# Mutating a minibinder against nuclear protein SET

A surface that mixes positive charge with hydrocarbon poses a double problem: a binder must cover the nonpolar groups without stripping water from charges it cannot pair. The site studied here, on nuclear protein SET from the Patescibacteria group, was of this kind, with arginines and lysines set among aromatic and aliphatic side chains on a largely helical surface.

Target sequence, possibly a single domain of the protein: MKKIYIGKSRIDGKGIFAGEFIPKGKLIQYISGTKVKKLPKTKEDSLSIPTWFGLGRSYWMDPGNGSFRYLNHSCDPSAAVSGTKSLVALRDIPQNEEITFDYSMTDADPLWEMACSCKAKNCRGTIHSIQFVSPDIFKKHMPHVPRYFQRLYLRTYVSGKVKSKNHAG

Starting minibinder, 76 residues: MSEKMKKVLKLAKIFLEKAEKTTDPEEKFKLLSVVKFMTDPQPEEEPGLAEDAKIAVNFMFPPEKYKDLINRVLFN

Computed backbone of the complex, before any changes:
Amino acid sequence: MKKIYIGKSRIDGKGIFAGEFIPKGKLIQYISGTKVKKLPKTKEDSLSIPTWFGLGRSYWMDPGNGSFRYLNHSCDPSAAVSGTKSLVALRDIPQNEEITFDYSMTDADPLWEMACSCKAKNCRGTIHSIQFVSPDIFKKHMPHVPRYFQRLYLRTYVSGKVKSKNHAG
Amino acid sequence: MSEKMKKVLKLAKIFLEKAEKTTDPEEKFKLLSVVKFMTDPQPEEEPGLAEDAKIAVNFMFPPEKYKDLINRVLFN
């Protein structure tokens, strides 16, 4: 596994940084935490959930006091979650660069939204769960989206739910 | 292992063999992407594994390219 460290983030508070050069496609670390069960039913539920990593419909990985509580979101991420908990590099990551991932790729809560301060050129402004991610963004992450979230996205995409909200003609 | 999963893994093996033979890096990437979709461990199982595999292939490739193969392997 690759060396990482916690430092001051340009995005928000603390962040996780590469302690060495990390080639594209390499495993960075296994994300660790406690499995917790919660199914958000209201907007208030969604707001009360800390930044956990989604595992499925009603299961989450809570990083607790571990280093992964500082893994920040970017709309132009350097890393992705593959399988259940494998953090992999989406591109070459120079030593001392902040490691980021796209929070949408492990979130299935349709009520969830978050104002984004990543400052990426392609920043989405407000981010939502995976069901609302554009096909171009989703395709760039493949195959490094956990299988549950891939299935959810693909079923939503084929159902045309985004177009039905816009009264597609 | 369910019969649906056996069929999905059979399709994954076929696509892995195609990925080993192709010289086109973009085609290889798409083939390996759908293979990973079909073979990654599932922390939570839902019905429709074969249909999801079909959707994944048709998302990454033109829908007609693997239509007959998908029907033969997944829905036979």

The binder met the target through its second and third helices and the loop between them. At each step, a script mutated the current lead, meaning the best design so far, and the variant was compared with it. All structures and binding outcomes here are predictions from modelled interfaces, not measurements.

## 1. Met38Arg and Leu49Phe

Binder Met38, in helix 2, grazed target Arg147, while Leu49, in helix 3, lay at the fringe of target Arg147 and Arg151. Predicted affinity fell sharply, and the variant could not be placed reliably. A positive charge beside Arg147 may have been repelled, although the bulkier Phe49 could also have been responsible.

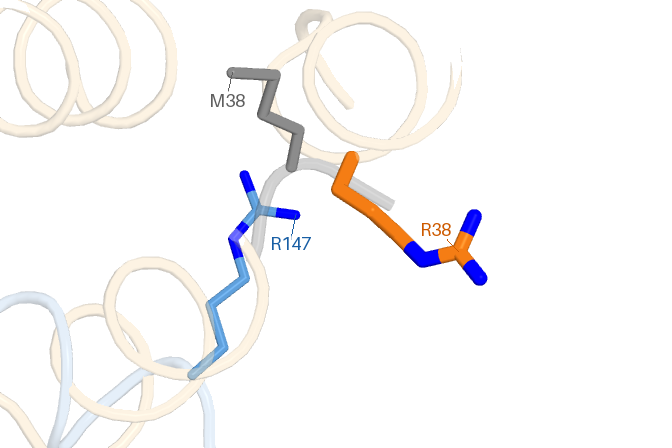
Met38Arg overlaid on the lead's pose near target Arg147, with the old side chain gray, the new one orange and target residues blue. Only one of the repeated predictions is pictured each time, with dashes for its possible hydrogen bonds; only those that persist from model to model count as bonds in the text.

## 2. Ser33Ile and Met60Gly

In the lead, Ser33 of helix 2 rested on target Pro143, and Met60 of helix 3 lay against target Lys139 and Met142. The variant came out far behind in the prediction, with no dependable binding geometry. Glycine removes a packing side chain and favors helices poorly, while branched isoleucine may have crowded the proline.

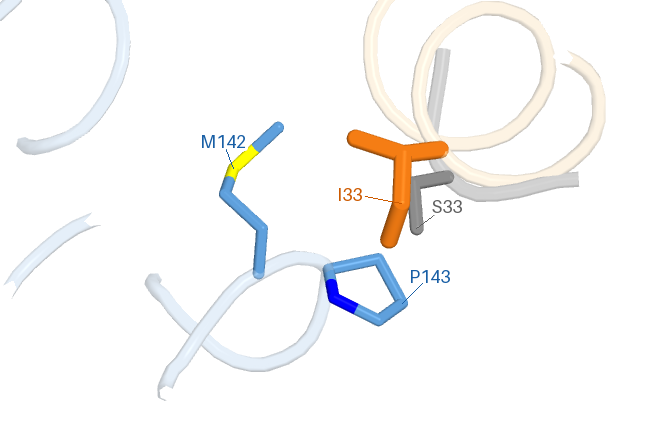
Ser33Ile superimposed on the lead's pose, with target Met142 and Pro143.

## 3. Phe37Leu and Glu46Arg

Binder Phe37, in helix 2, packed against target Gln150, Arg151 and Leu154 and made a backbone hydrogen bond to Arg147. Glu46, in the binder's loop, leaned on target Arg151. The modelled interaction got weaker and the pose became uncertain. Leucine probably covered less surface than the ring, and the charge reversal may have opposed the target's arginines.

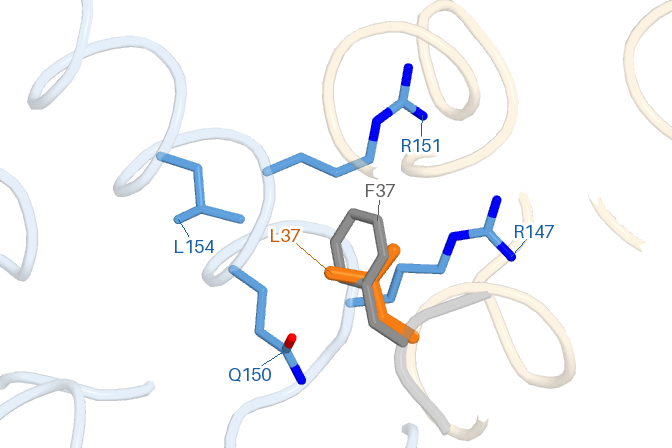
Phe37Leu laid onto the lead's pose among target Arg147, Gln150, Arg151 and Leu154.

## 4. Lys36Glu and Glu46Val

Lys36, in binder helix 2, hydrogen-bonded to target Ser82 and touched Pro143; Glu46 contacted target Arg151. Predicted affinity was essentially unchanged, and the current lead was kept.

Glu36 retained only the proline contact, and Val46 had no lasting partner. Binder Glu45 gained a salt bridge to target Arg147 and packing against Arg151, while Gln42 left Arg147 and Pro47 lost its backbone hydrogen bonds to Arg151 and Arg155. The loop apparently could trade one set of arginine contacts for another.

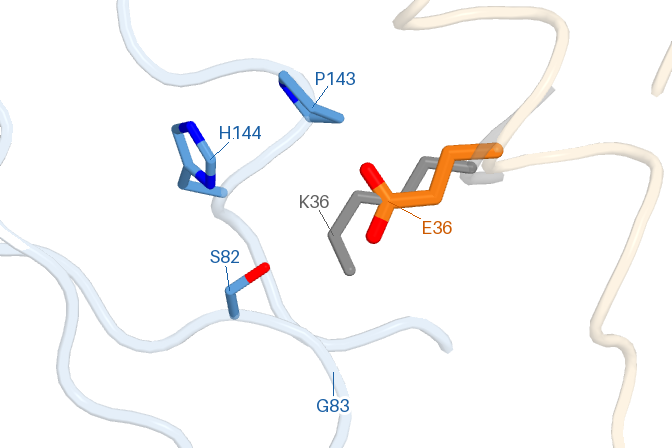
Lys36Glu beside target Ser82, Gly83, Pro143 and His144.

## 5. Ser33Met and Pro43Leu

Binder Ser33 sat against target Pro143, whereas Pro43, in the loop, had no persistent contact. This pair was inferior by the score and yielded no trustworthy complex. As in step 2, a larger residue at position 33 may have lacked room, but removing a proline could also have loosened the loop.

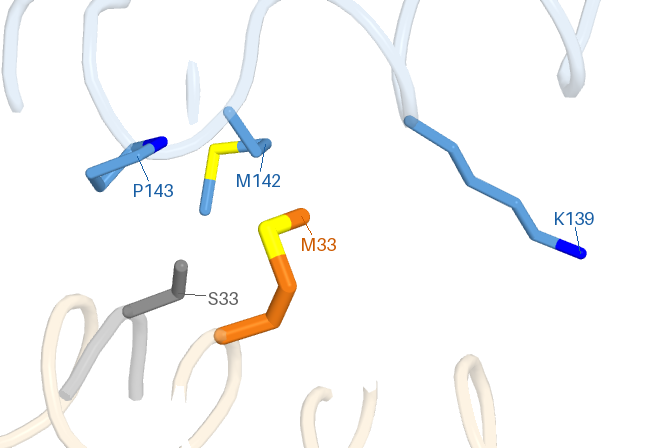
Ser33Met near target Lys139, Met142 and Pro143.

## 6. Gln42Asp and Ile55Asp

The binder's loop residue Gln42 lay against target Arg147, and Ile55, in helix 3, covered target Leu154 and Val158. Predicted affinity decreased greatly, leaving the binding mode unresolved. Although acid might suit an arginine, Asp55 would face hydrocarbon, where dehydrating a carboxylate is costly. That mutation seemed the likelier cause.

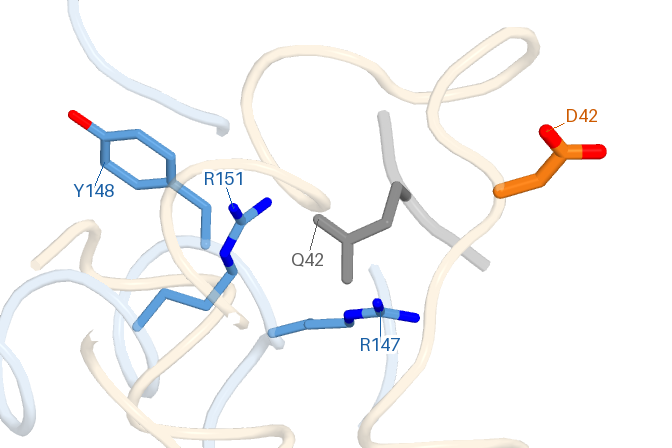
Gln42Asp overlaid on the lead's pose, with target Arg147, Tyr148 and Arg151.

## 7. Asp40Glu and Leu49Pro

Asp40, in the binder's loop, made a backbone hydrogen bond to target Arg147, and Leu49 only brushed that arginine and Arg151. The modelled interaction became much weaker, and no convincing pose emerged. Glutamate preserves the charge, whereas proline lacks the amide hydrogen used in helical bonding, so distortion of helix 3 was a plausible explanation.

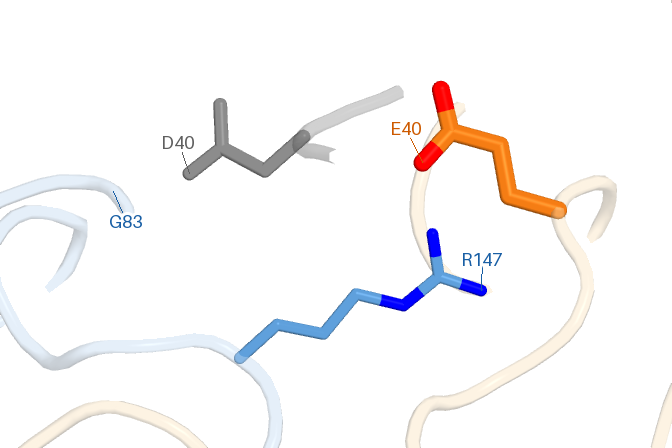
Asp40Glu superimposed on the lead's pose beside target Gly83 and Arg147.

## 8. Met38Leu and Gly48Asp

Both binder residues were peripheral: Met38 skimmed target Arg147, and Gly48, in the loop, skimmed Arg151 and Arg155. The variant came out behind in the prediction, with its placement in doubt. Charge alone should have favored aspartate, so the loop may have needed glycine's conformational freedom, though Leu38 could have contributed.

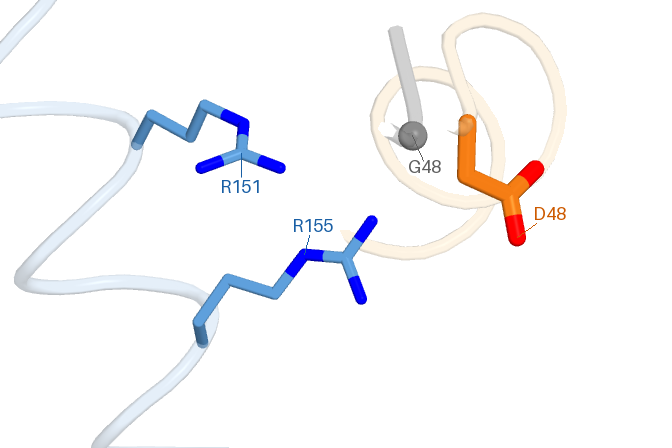
Gly48Asp next to target Arg151 and Arg155.

## 9. Met38Gln and Glu46Lys

Binder Met38 made marginal contact with target Arg147, and Glu46 rested on Arg151. Predicted affinity fell steeply, and the model gave no reliable arrangement. Since valine had been tolerated at position 46, added positive charge was a likelier problem than loss of the acid. Alternatively, Met38 may have supported the binder's own fold.

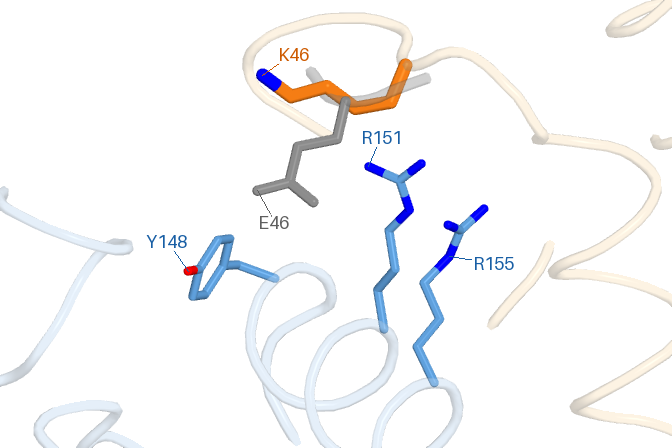
Glu46Lys with target Tyr148, Arg151 and Arg155.

## 10. Thr39Ala and Ala56Phe

Thr39, in binder helix 2, scarcely reached target Arg147, and Ala56, in helix 3, scarcely reached Leu154. The variant was about level by the score and was not adopted. Phe56 packed against target Met142 and Leu154, but Ala39 made no stable contact and binder Ser33 left target Pro143. The gains and losses may have cancelled.

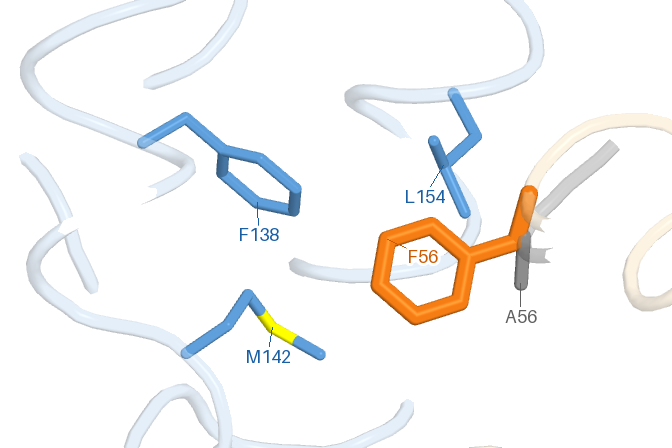
Ala56Phe among target Phe138, Met142 and Leu154.

## 11. Gly48Thr and Ile55Val

Binder Gly48 lay at the edge of target Arg151 and Arg155, while Ile55 packed against Leu154 and Val158. Predicted affinity decreased.

Val55 kept the same partners with a smaller side chain, and Thr48 hydrogen-bonded to target Arg155. However, binder Pro47 lost its backbone bonds to Arg151 and Arg155. A reshaped loop, consistent with step 8, or thinner nonpolar packing could have outweighed the new bond.

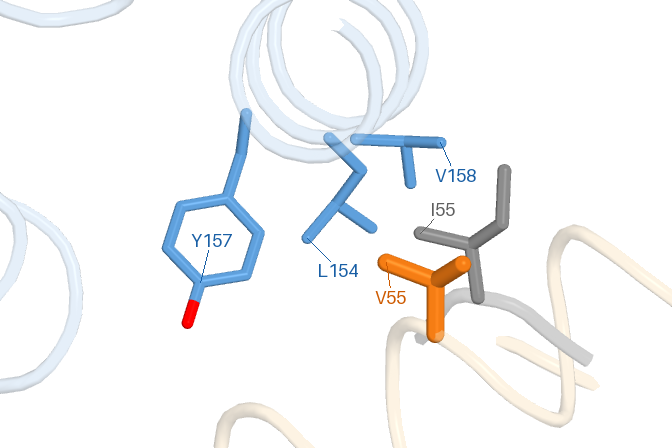
Ile55Val against target Leu154, Tyr157 and Val158.

## 12. Asp52Ser and Phe59Tyr

In binder helix 3, Asp52 packed against and formed salt bridges with target Arg151 and Arg155. Phe59 nestled among target Pro135, Phe138, Lys139, Tyr153, Leu154 and Tyr157. The variant was far inferior by the score and had no well-defined pose. Serine offers neither charge nor much packing surface, and tyrosine may have forced a hydroxyl into a largely nonpolar pocket.

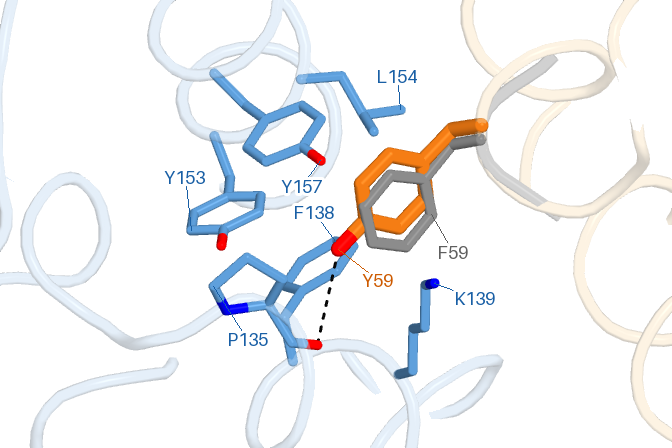
Phe59Tyr with target Pro135, Phe138, Lys139, Tyr153, Leu154 and Tyr157.

## 13. Phe29Trp and Asp52Trp

Phe29, in binder helix 2, only grazed target Met142 and Pro143, while Asp52 paired with target Arg151 and Arg155. Predicted affinity rose, and the variant became the current lead.

Trp29 packed against target Lys139 and Lys140 and hydrogen-bonded to the backbone of Met142, presumably through the indole NH that phenylalanine lacks. Trp52 lay against both arginines, but the salt bridges disappeared, as did the backbone bonds from binder Pro47. The new contacts at position 29 may have outweighed these losses.

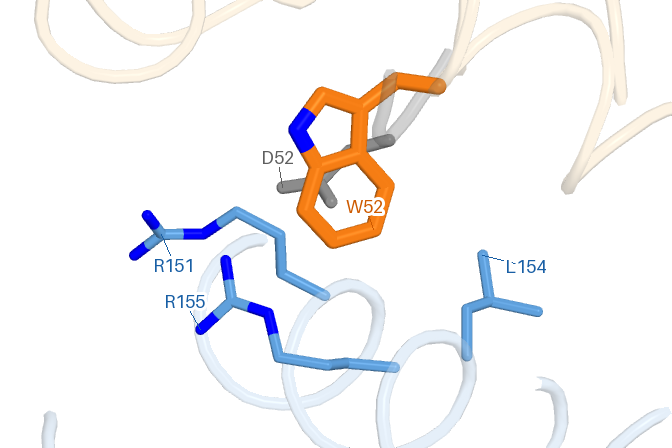
Asp52Trp beside target Arg151, Leu154 and Arg155.

## 14. Glu45Asp and Trp52Asp

In the current lead, loop residue Glu45 formed salt bridges with target Arg147 and Arg151 and packed against the latter. Binder Trp52 rested on target Arg151 and Arg155. The modelled interaction got much stronger, and both mutations were carried forward.

Asp45 kept the salt bridges with a shorter side chain, and Asp52 restored those to target Arg151 and Arg155. Binder Pro47 regained its backbone bond to Arg151, although Asp40 lost its bond to Arg147. Charge pairing probably suited these arginines better than aromatic packing, but the mutations' separate contributions were unknown.

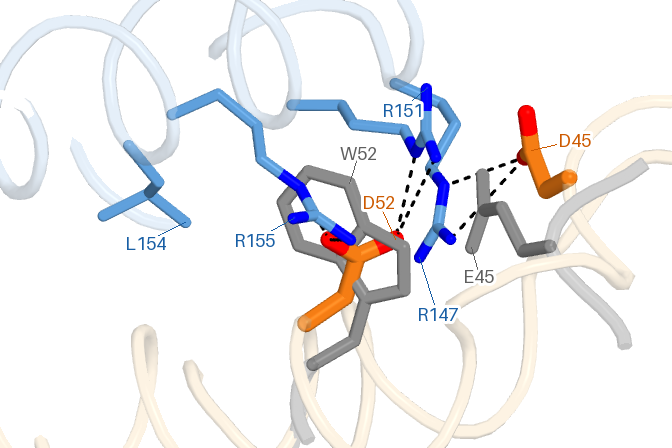
Trp52Asp and Glu45Asp with target Arg147, Arg151, Leu154 and Arg155.

## 15. Pro41Phe and Ala56Phe

Binder Pro41, in the loop, lightly touched target Arg147, as Ala56 did Leu154. The variant came out far behind in the prediction and was set aside.

Phe41 remained peripheral, and Phe56 again packed against target Met142 and Leu154, while binder Ser33 and Met60 lost contact with Met142. Binder Asp40 and Asp45 gained backbone bonds to target Arg147 and Arg151, respectively, and Asp52 gained packing against Arg155. These contacts did not readily explain so large a decline. Because Phe56 had been tolerated in an earlier background, losing the loop proline was a possible cause.

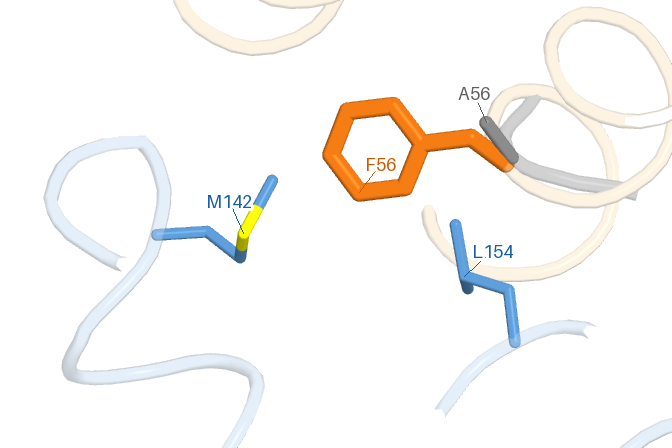
Ala56Phe next to target Met142 and Leu154.

## What the predictions favored

The best design came from step 14. It differed from the start by Phe29Trp and Glu45Asp, had a confidently modelled interface, and was far ahead in predicted affinity.

Final sequence: MSEKMKKVLKLAKIFLEKAEKTTDPEEKWKLLSVVKFMTDPQPEDEPGLAEDAKIAVNFMFPPEKYKDLINRVLFN

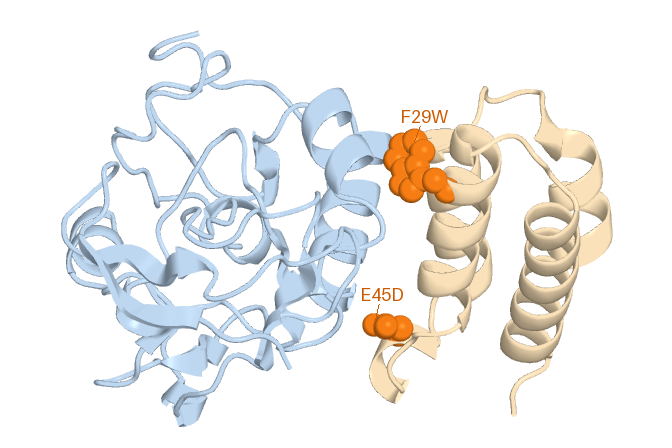
The whole final complex, with the target pale blue, the binder pale orange and side chains that differ from the start as orange spheres.

Because mutations came in pairs, individual preferences remained inferences. The predictions favored acidic binder residues at positions 45 and 52, facing target Arg147, Arg151 and Arg155. The nonpolar contacts were carried by binder Phe37 and Ile55 around target Leu154, Phe59 in the pocket lined by target Phe138, Tyr153 and Tyr157, and Met60 on target Met142. At binder position 29, they favored a large ring able to hydrogen-bond to the target's Met142 backbone, with a small residue nearby at position 33.

The predictions argued against positive charge at binder positions 38 and 46, polar groups at 55 and 59, smaller side chains at the nonpolar anchors, and proline within helix 3. They also favored leaving the binder's Pro41, Pro43 and Gly48 intact, probably to preserve the loop that presented acid to the target's arginines.